Side-chain swaps in a nanobody against a PTS EIIB protein

The target is a PTS EIIB type-2 domain-containing protein from Bacillota.

Target sequence: MLHIVTICGCGMGSSVILKMNAEKALKDLDIEARLEVSDITTGKGAARTADLVLIGRELAYLVQDIDKPIIQLTSFVNKQEIKDKLREYCEANGIKQKL

Starting nanobody, numbered sequentially: EVQLVESGGGLVQPGGSLRLSCAASGRTSIILYSAWYRQAPGKGRELVAGIRPNGRTNYADSVKGRFTISRDNAKNTLYLQMNSLRPEDTAVYYCAATRSLLFDDDYGDPSNMDYWGQGTLVTVSS

Here is the predicted structure of the unmutated complex.
């Protein structure tokens, strides 16, 4: 089971949207994962235990020293971007998924 | 903790060919983009070619059609086949990698790479 940490800014609406869109993308790709939603203050610690980190482009500086794969996103509302980048990650790591 | 080691540099005549290799070791599973950069004397470091996890490649305009990037995942090795070499291709060539899946235009900035090799010199001269 893949452990995914998402890191969002202080906006509560953004973290809900990212969670919903990431969960939808994982379901569409048939990826078995545990999704942990985190914020700027706790996300770095959570990321150290993750298999994969999803983070907004503007926050990427927070995880520069985390020795984990990082997916940078332009928008938490862009469902297709999230899905496409998760698919690309799975292809790189030999994780089976469905279209 | 990823280590990158380049090899295959040397002196070659214009029109000649070289193949560069970059062996990766350590926690290579976290790498999500691999690339070759080069630095000519007195100039900045520039992206030559890169390859994404899904196999998509990108090239600097100056090398399109002459250079080919490829990857052997079983050997954790990145290659750059350089054909039709020109004197302006003379540079130190660096293997680089990042654990970040970025936007396409961000890979041109060397500061976005997390790991660098030591460099291998390519000299194209008659």
């Amino acid at each position: 089971m893949l452990h995914i940490v998402t890191i969002c800014g202080c906006g509560m609406g953004s973290s809900v949207i990212l969670k919903m869109n990431a969960e939808k993308a994982l379901k569409d790709l048939d990826i078995e994962a545990r999704l942990e939603v985190s914020d700027i203050t706790t996300g770095k610690g959570a990321a150290r235990t993750a298999d994969l980190v999803l983070i907004g482009r503007e926050l990427a500086y927070l995880v520069q020293d985390i020795d984990k794969p990082i997916i940078q996103l332009t928008s938490f509302v862009n469902k297709q971007e999230i899905k496409d980048k998760l698919r690309e990650y799975c292809e790189a790591n030999g994780i089976k998924q469905k279209l | 903790e990823v280590q990158l080691v380049e090899s295959g540099g040397g002196l070659v005549q214009p029109g000649g060919s070289l193949r560069l290799s970059c062996a990766a070791s350590g926690r290579t599973s976290i790498i999500l983009y691999s690339a070759w950069y080069r630095q000519a004397p007195g100039k900045g470091r520039e992206l030559v070619a890169g390859i994404r996890p899904n196999g998509r490649t990108n090239y600097a305009d100056s090398v399109k059609g002459r250079f080919t990037i490829s990857r052997d995942n079983a050997k954790n090795t990145l290659y750059l086949q350089m054909n039709s070499l020109r004197p302006e291709d003379t540079a130190v060539y660096y293997c680089a990698a990042t654990r970040s899946l970025l936007f396409d235009d961000d890979y041109g900035d060397p500061s976005n790479m997390d790991y660098w090799g030591q460099g291998t010199l390519v000299t194209v001269s008659s």

All structures and outcomes here are computed predictions, with nothing measured at the bench.

1. The first swap, Asp106Ser, replaces a residue in the nanobody's CDR3 loop that forms a salt bridge with target Arg57. The modelled interaction is essentially unchanged, so the starting design remains the parent, the best design so far. Ser106 finds no lasting contact, which suggests that the salt bridge contributes little.

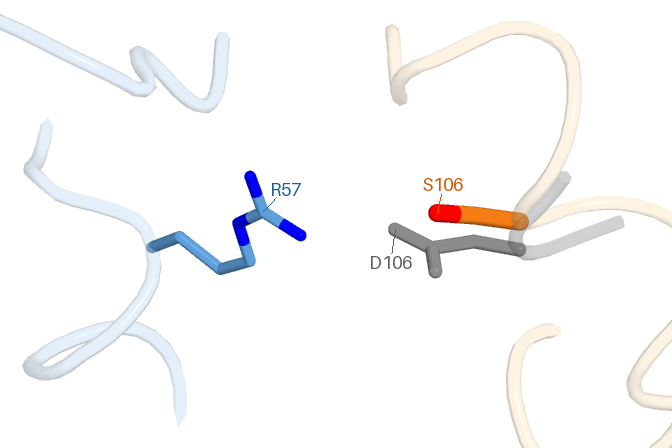
Asp106Ser near target Arg57, with the old side chain in gray, the new one in orange and the target in blue. Here and below, any dashes link polar atoms that lie close in one sampled model; some don't hold up in repeat predictions, and the text doesn't count them.

2. Pro53Met changes a CDR2 residue resting against Glu88 and Ala92 on a target helix. The swap is predicted to be tolerated, without gain, and the parent stays. Methionine touches only Ala92, apparently an even trade for proline.

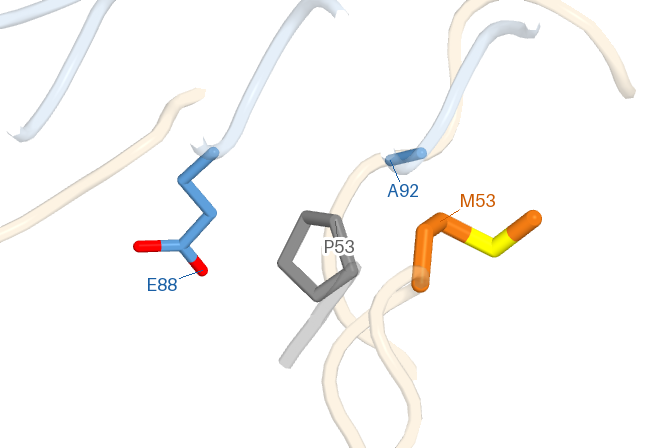
Pro53Met beside target Glu88 and Ala92.

3. Ser100Leu alters a CDR3 serine that just grazes Ile70 and Gln72 on a target strand. It comes out behind in the prediction and is dropped. The variant cannot be placed reliably on the target, so its contacts offer no explanation.

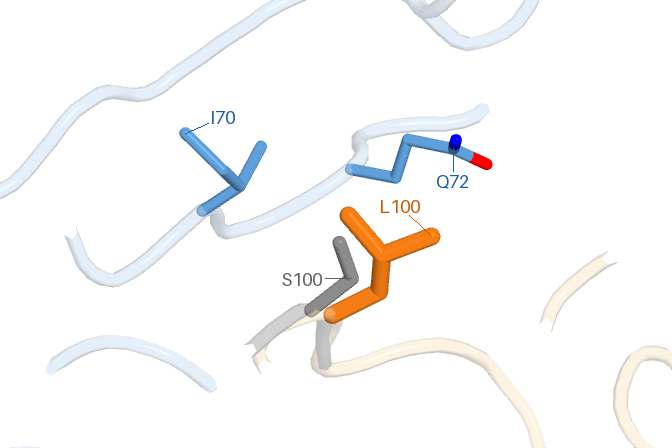
Ser100Leu with target Ile70 and Gln72.

4. Pro53Tyr returns to the CDR2 proline lying against target Glu88 and Ala92. The modelled interaction gets weaker, and proline stays. The ring may be awkward to fit beside the helix, but the binding geometry is too uncertain to confirm this.

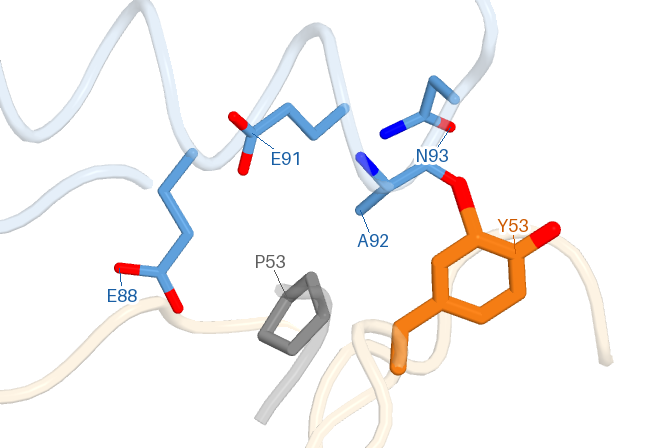
Pro53Tyr with target Glu88, Glu91, Ala92 and Asn93.

5. Pro53Arg puts a long, positive side chain in place of the same proline, next to target Glu88 and Ala92. This is expected to enhance affinity, and the variant becomes the parent. Arginine keeps the contact with Ala92 and hydrogen-bonds to its backbone. That bond may help in this parent, since carbonyls near the end of a helix are often free to accept one.

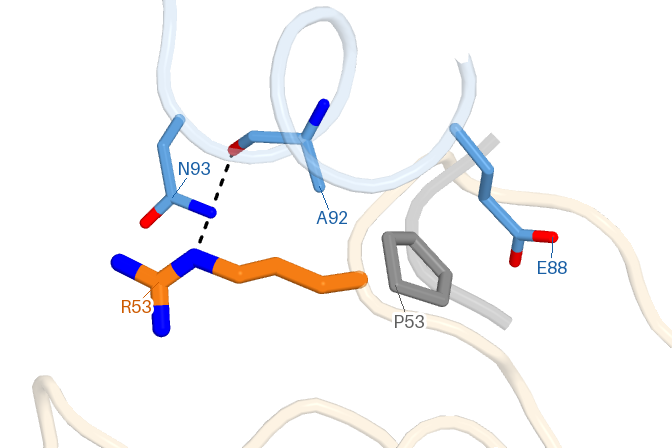
Pro53Arg near target Glu88, Ala92 and Asn93.

6. In CDR1, Ile30Lys replaces a side chain that leans on Asp67 and Pro69 in a target loop. The swap is predicted to be severely damaging and is discarded. Lysine forms a salt bridge with Asp67 but leaves Pro69, while nanobody Arg27 loses its packing and hydrogen bond with Asp67. The new charge pair seems a poor substitute for a close fit against this loop.

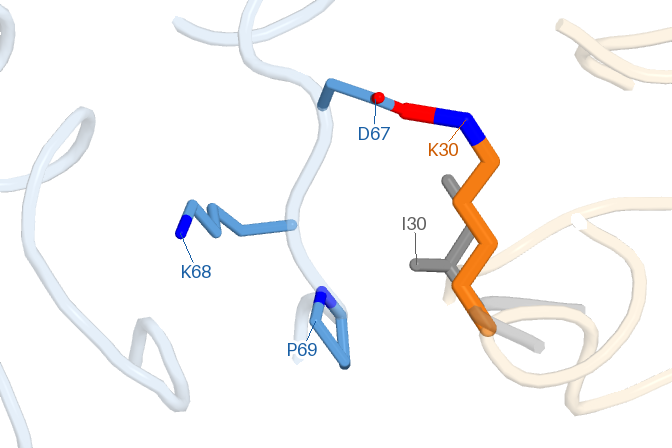
Ile30Lys beside target Asp67, Lys68 and Pro69.

7. Asp106Trp exchanges the CDR3 aspartate paired with target Arg57 for a broad aromatic ring. The modelled interaction gets stronger, and the swap joins Arg53 in the parent. Tryptophan lies against target Arg57 and Thr74. Elsewhere, nanobody Ser100 gains a hydrogen bond to target Gln72, and nanobody Arg27 loses its salt bridge to target Asp67. Because serine at 106 makes no difference, the gain probably comes from adding the ring rather than removing the charge.

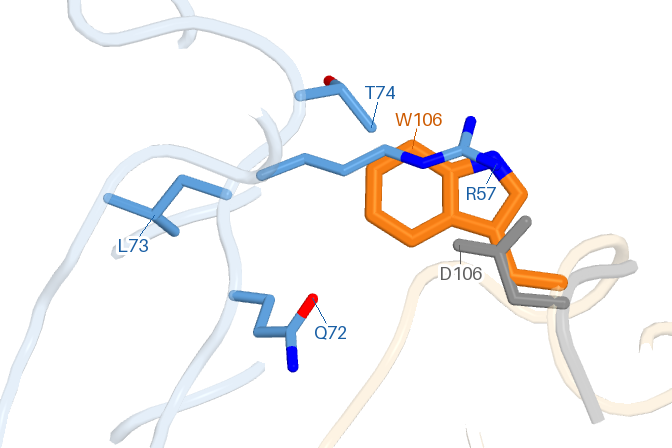
Asp106Trp with target Arg57, Gln72, Leu73 and Thr74.

8. Phe103Asp makes an acid of a CDR3 residue that, in this parent, rests on target Thr74. The variant comes out ahead in the prediction and is the new parent. Asp103 forms a salt bridge with target Lys85, which plausibly outweighs the like charge of nearby target Glu81. Other contacts shift too: nanobody Arg52 settles against target Glu88, and nanobody Trp106 leaves Thr74.

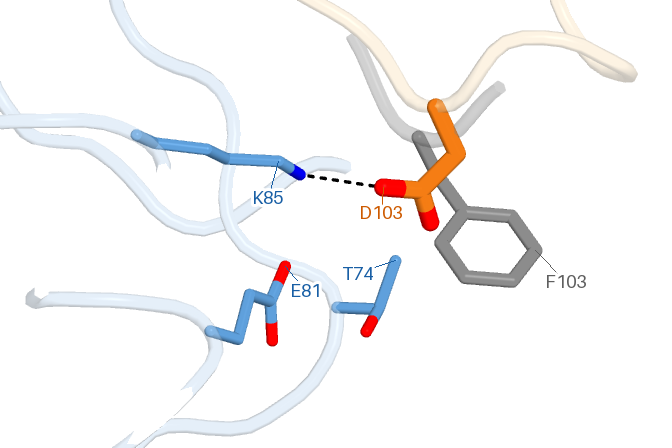
Phe103Asp with target Thr74, Glu81 and Lys85.

9. Asn54Ser shortens a CDR2 residue in contact with target Glu88 and Ala92. Predicted affinity holds level, and the parent is kept. Serine hardly reaches either residue, so the asparagine's packing appears dispensable.

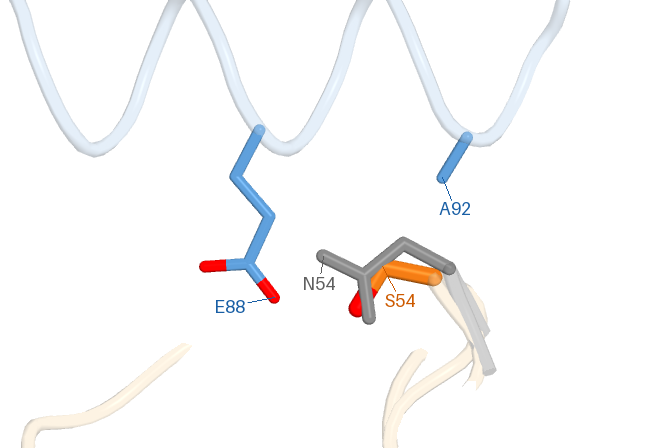
Asn54Ser near target Glu88 and Ala92.

10. Arg53Val replaces the CDR2 arginine, which now touches target Ala92 and hydrogen-bonds to target Asn93. The two designs come out about even in the prediction, and arginine stays. Valine gives up the hydrogen bond but sits against target Glu88 and Ala92. Compact packing may compensate, and the gain in round 5 evidently does not mean that this position requires a positive charge.

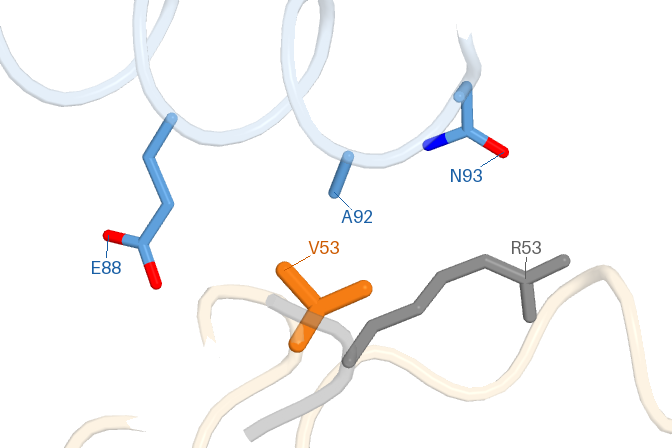
Arg53Val beside target Glu88, Ala92 and Asn93.

11. Arg99Lys changes a CDR3 residue that hydrogen-bonds to the backbone of target Val63, Gln64 and Ile66, lies along Gln64 and Lys68, and pairs its main chain with target Ile70. No real change in affinity is expected, and the parent stands. Lysine retains the bonds to Gln64, Ile66 and Ile70, suggesting that another long, positive hydrogen-bond donor can do the same job.

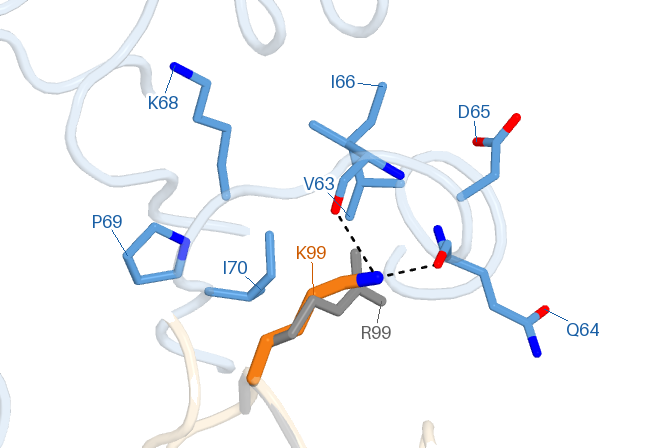
Arg99Lys with the target stretch from Val63 to Ile66 and from Lys68 to Ile70.

12. Arg56Glu reverses the charge of a CDR2 residue that only brushes target Glu88. The swap is predicted to be neutral and is not carried forward. Glutamate makes no persistent contact, so the position is probably too peripheral for its charge to matter.

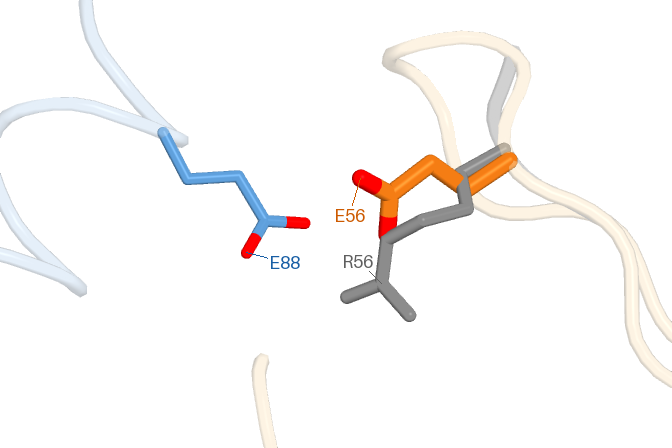
Arg56Glu with target Glu88.

13. Leu101Trp enlarges a CDR3 residue whose main chain pairs with target Ile70 and Gln72 and whose side chain nestles among target Ile71, Lys85 and Glu88. The modelled interaction gets much weaker, and leucine is retained. Tryptophan keeps these contacts, reaches target Ala92 and hydrogen-bonds to Glu88. However, nanobody Arg52 and Asn54 lose their hold on Glu88, including the Arg52 salt bridge. The ring likely wins its own contacts by crowding out those of CDR2.

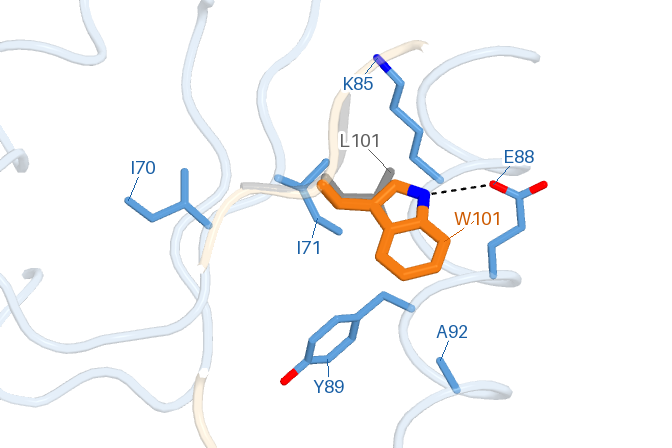
Leu101Trp among target Ile70, Ile71, Lys85, Glu88, Tyr89 and Ala92.

14. Ser100Glu replaces the CDR3 serine that now touches and hydrogen-bonds to target Gln72. The swap is expected to reduce affinity and is set aside. Glutamate still bonds to Gln72 and adds contact with target Ile70, so the contacts do not explain the loss. Taken with leucine in round 3, it hints that a small side chain suits this position.

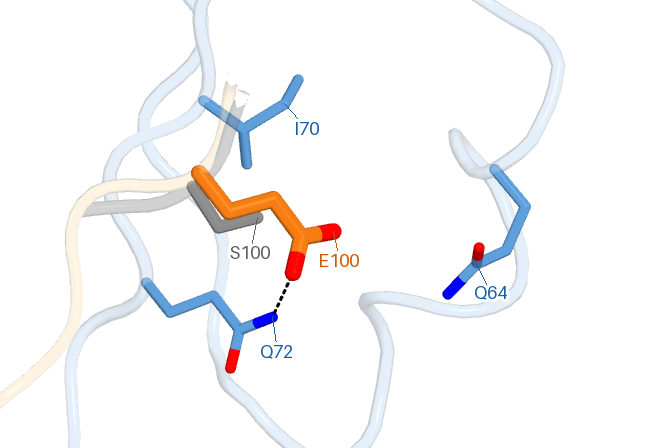
Ser100Glu near target Gln64, Ile70 and Gln72.

15. Ile30Trp adds bulk where the CDR1 isoleucine meets target Asp67, Lys68 and Pro69. The variant falls behind the parent in the prediction and is not kept. Tryptophan touches the same residues, but nanobody Arg27 loses its packing against Asp67, and nanobody Arg99 its bond to target Val63. The larger ring may disturb how its neighbours sit on the loop.

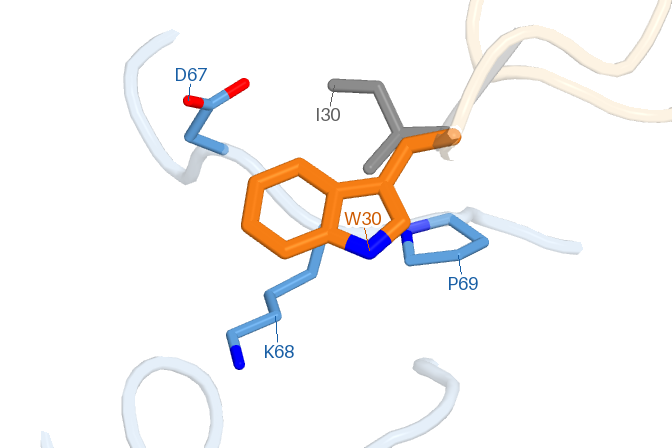
Ile30Trp beside target Asp67, Lys68 and Pro69.

16. Arg99Leu puts a nonpolar side chain in place of the CDR3 arginine bonded to the backbone of target Val63, Gln64 and Ile66. Affinity is expected to drop sharply, and the parent is unchanged. Leucine touches target Asp67 and Lys68 and preserves the main-chain pairing with target Ile70, but its side chain cannot donate hydrogen bonds. Since lysine is tolerated, the likely cause is the loss of a positive donor facing the target's carbonyls.

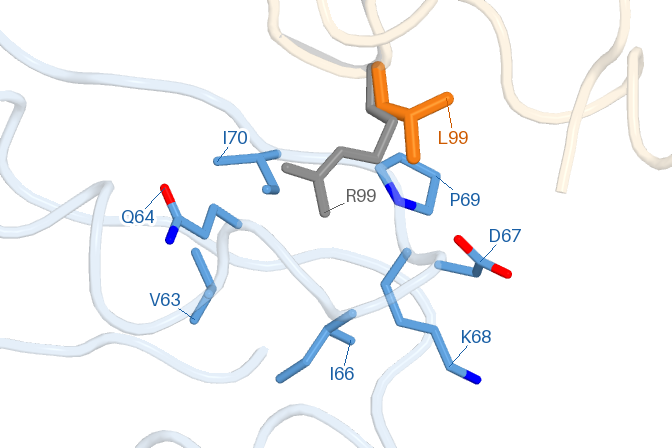
Arg99Leu with target Val63, Gln64 and the stretch from Ile66 to Ile70.

The best design overall is the parent from round 8, Pro53Arg/Phe103Asp/Asp106Trp. It comes out far ahead of the starting nanobody in the prediction, and its interface is modelled with confidence.

Final sequence: EVQLVESGGGLVQPGGSLRLSCAASGRTSIILYSAWYRQAPGKGRELVAGIRRNGRTNYADSVKGRFTISRDNAKNTLYLQMNSLRPEDTAVYYCAATRSLLDDDWYGDPSNMDYWGQGTLVTVSS

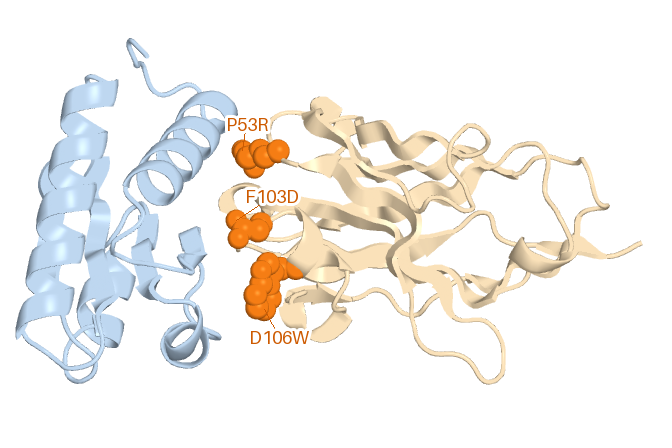
The whole final complex, with the target in pale blue, the nanobody in pale orange and the side chains of Pro53Arg/Phe103Asp/Asp106Trp as orange spheres.

The predictions favor a binder whose CDR3 pairs, through the main chain of residues 99 and 101, with the target strand from Ile70 to Gln72. On the nanobody, they favor arginine or lysine at 99 to bond with the target's backbone, a small serine at 100, and moderately sized aliphatic residues at 101 and 30, here leucine and isoleucine. Around this core, the preferred residues are an acid at 103 facing target Lys85 and an aromatic ring at 106 against target Arg57. Nanobody position 53 does about as well with valine as with arginine, while 54 and 56 are indifferent to the swaps tried.

The largest predicted penalties come from lysine at 30, leucine at 99 and tryptophan at 101. Tryptophan at 30, tyrosine at 53, and leucine or glutamate at 100 are also disfavored. In these models, a new salt bridge or extra bulk is a poor bargain when neighbouring residues lose their packing against target Asp67 or Glu88.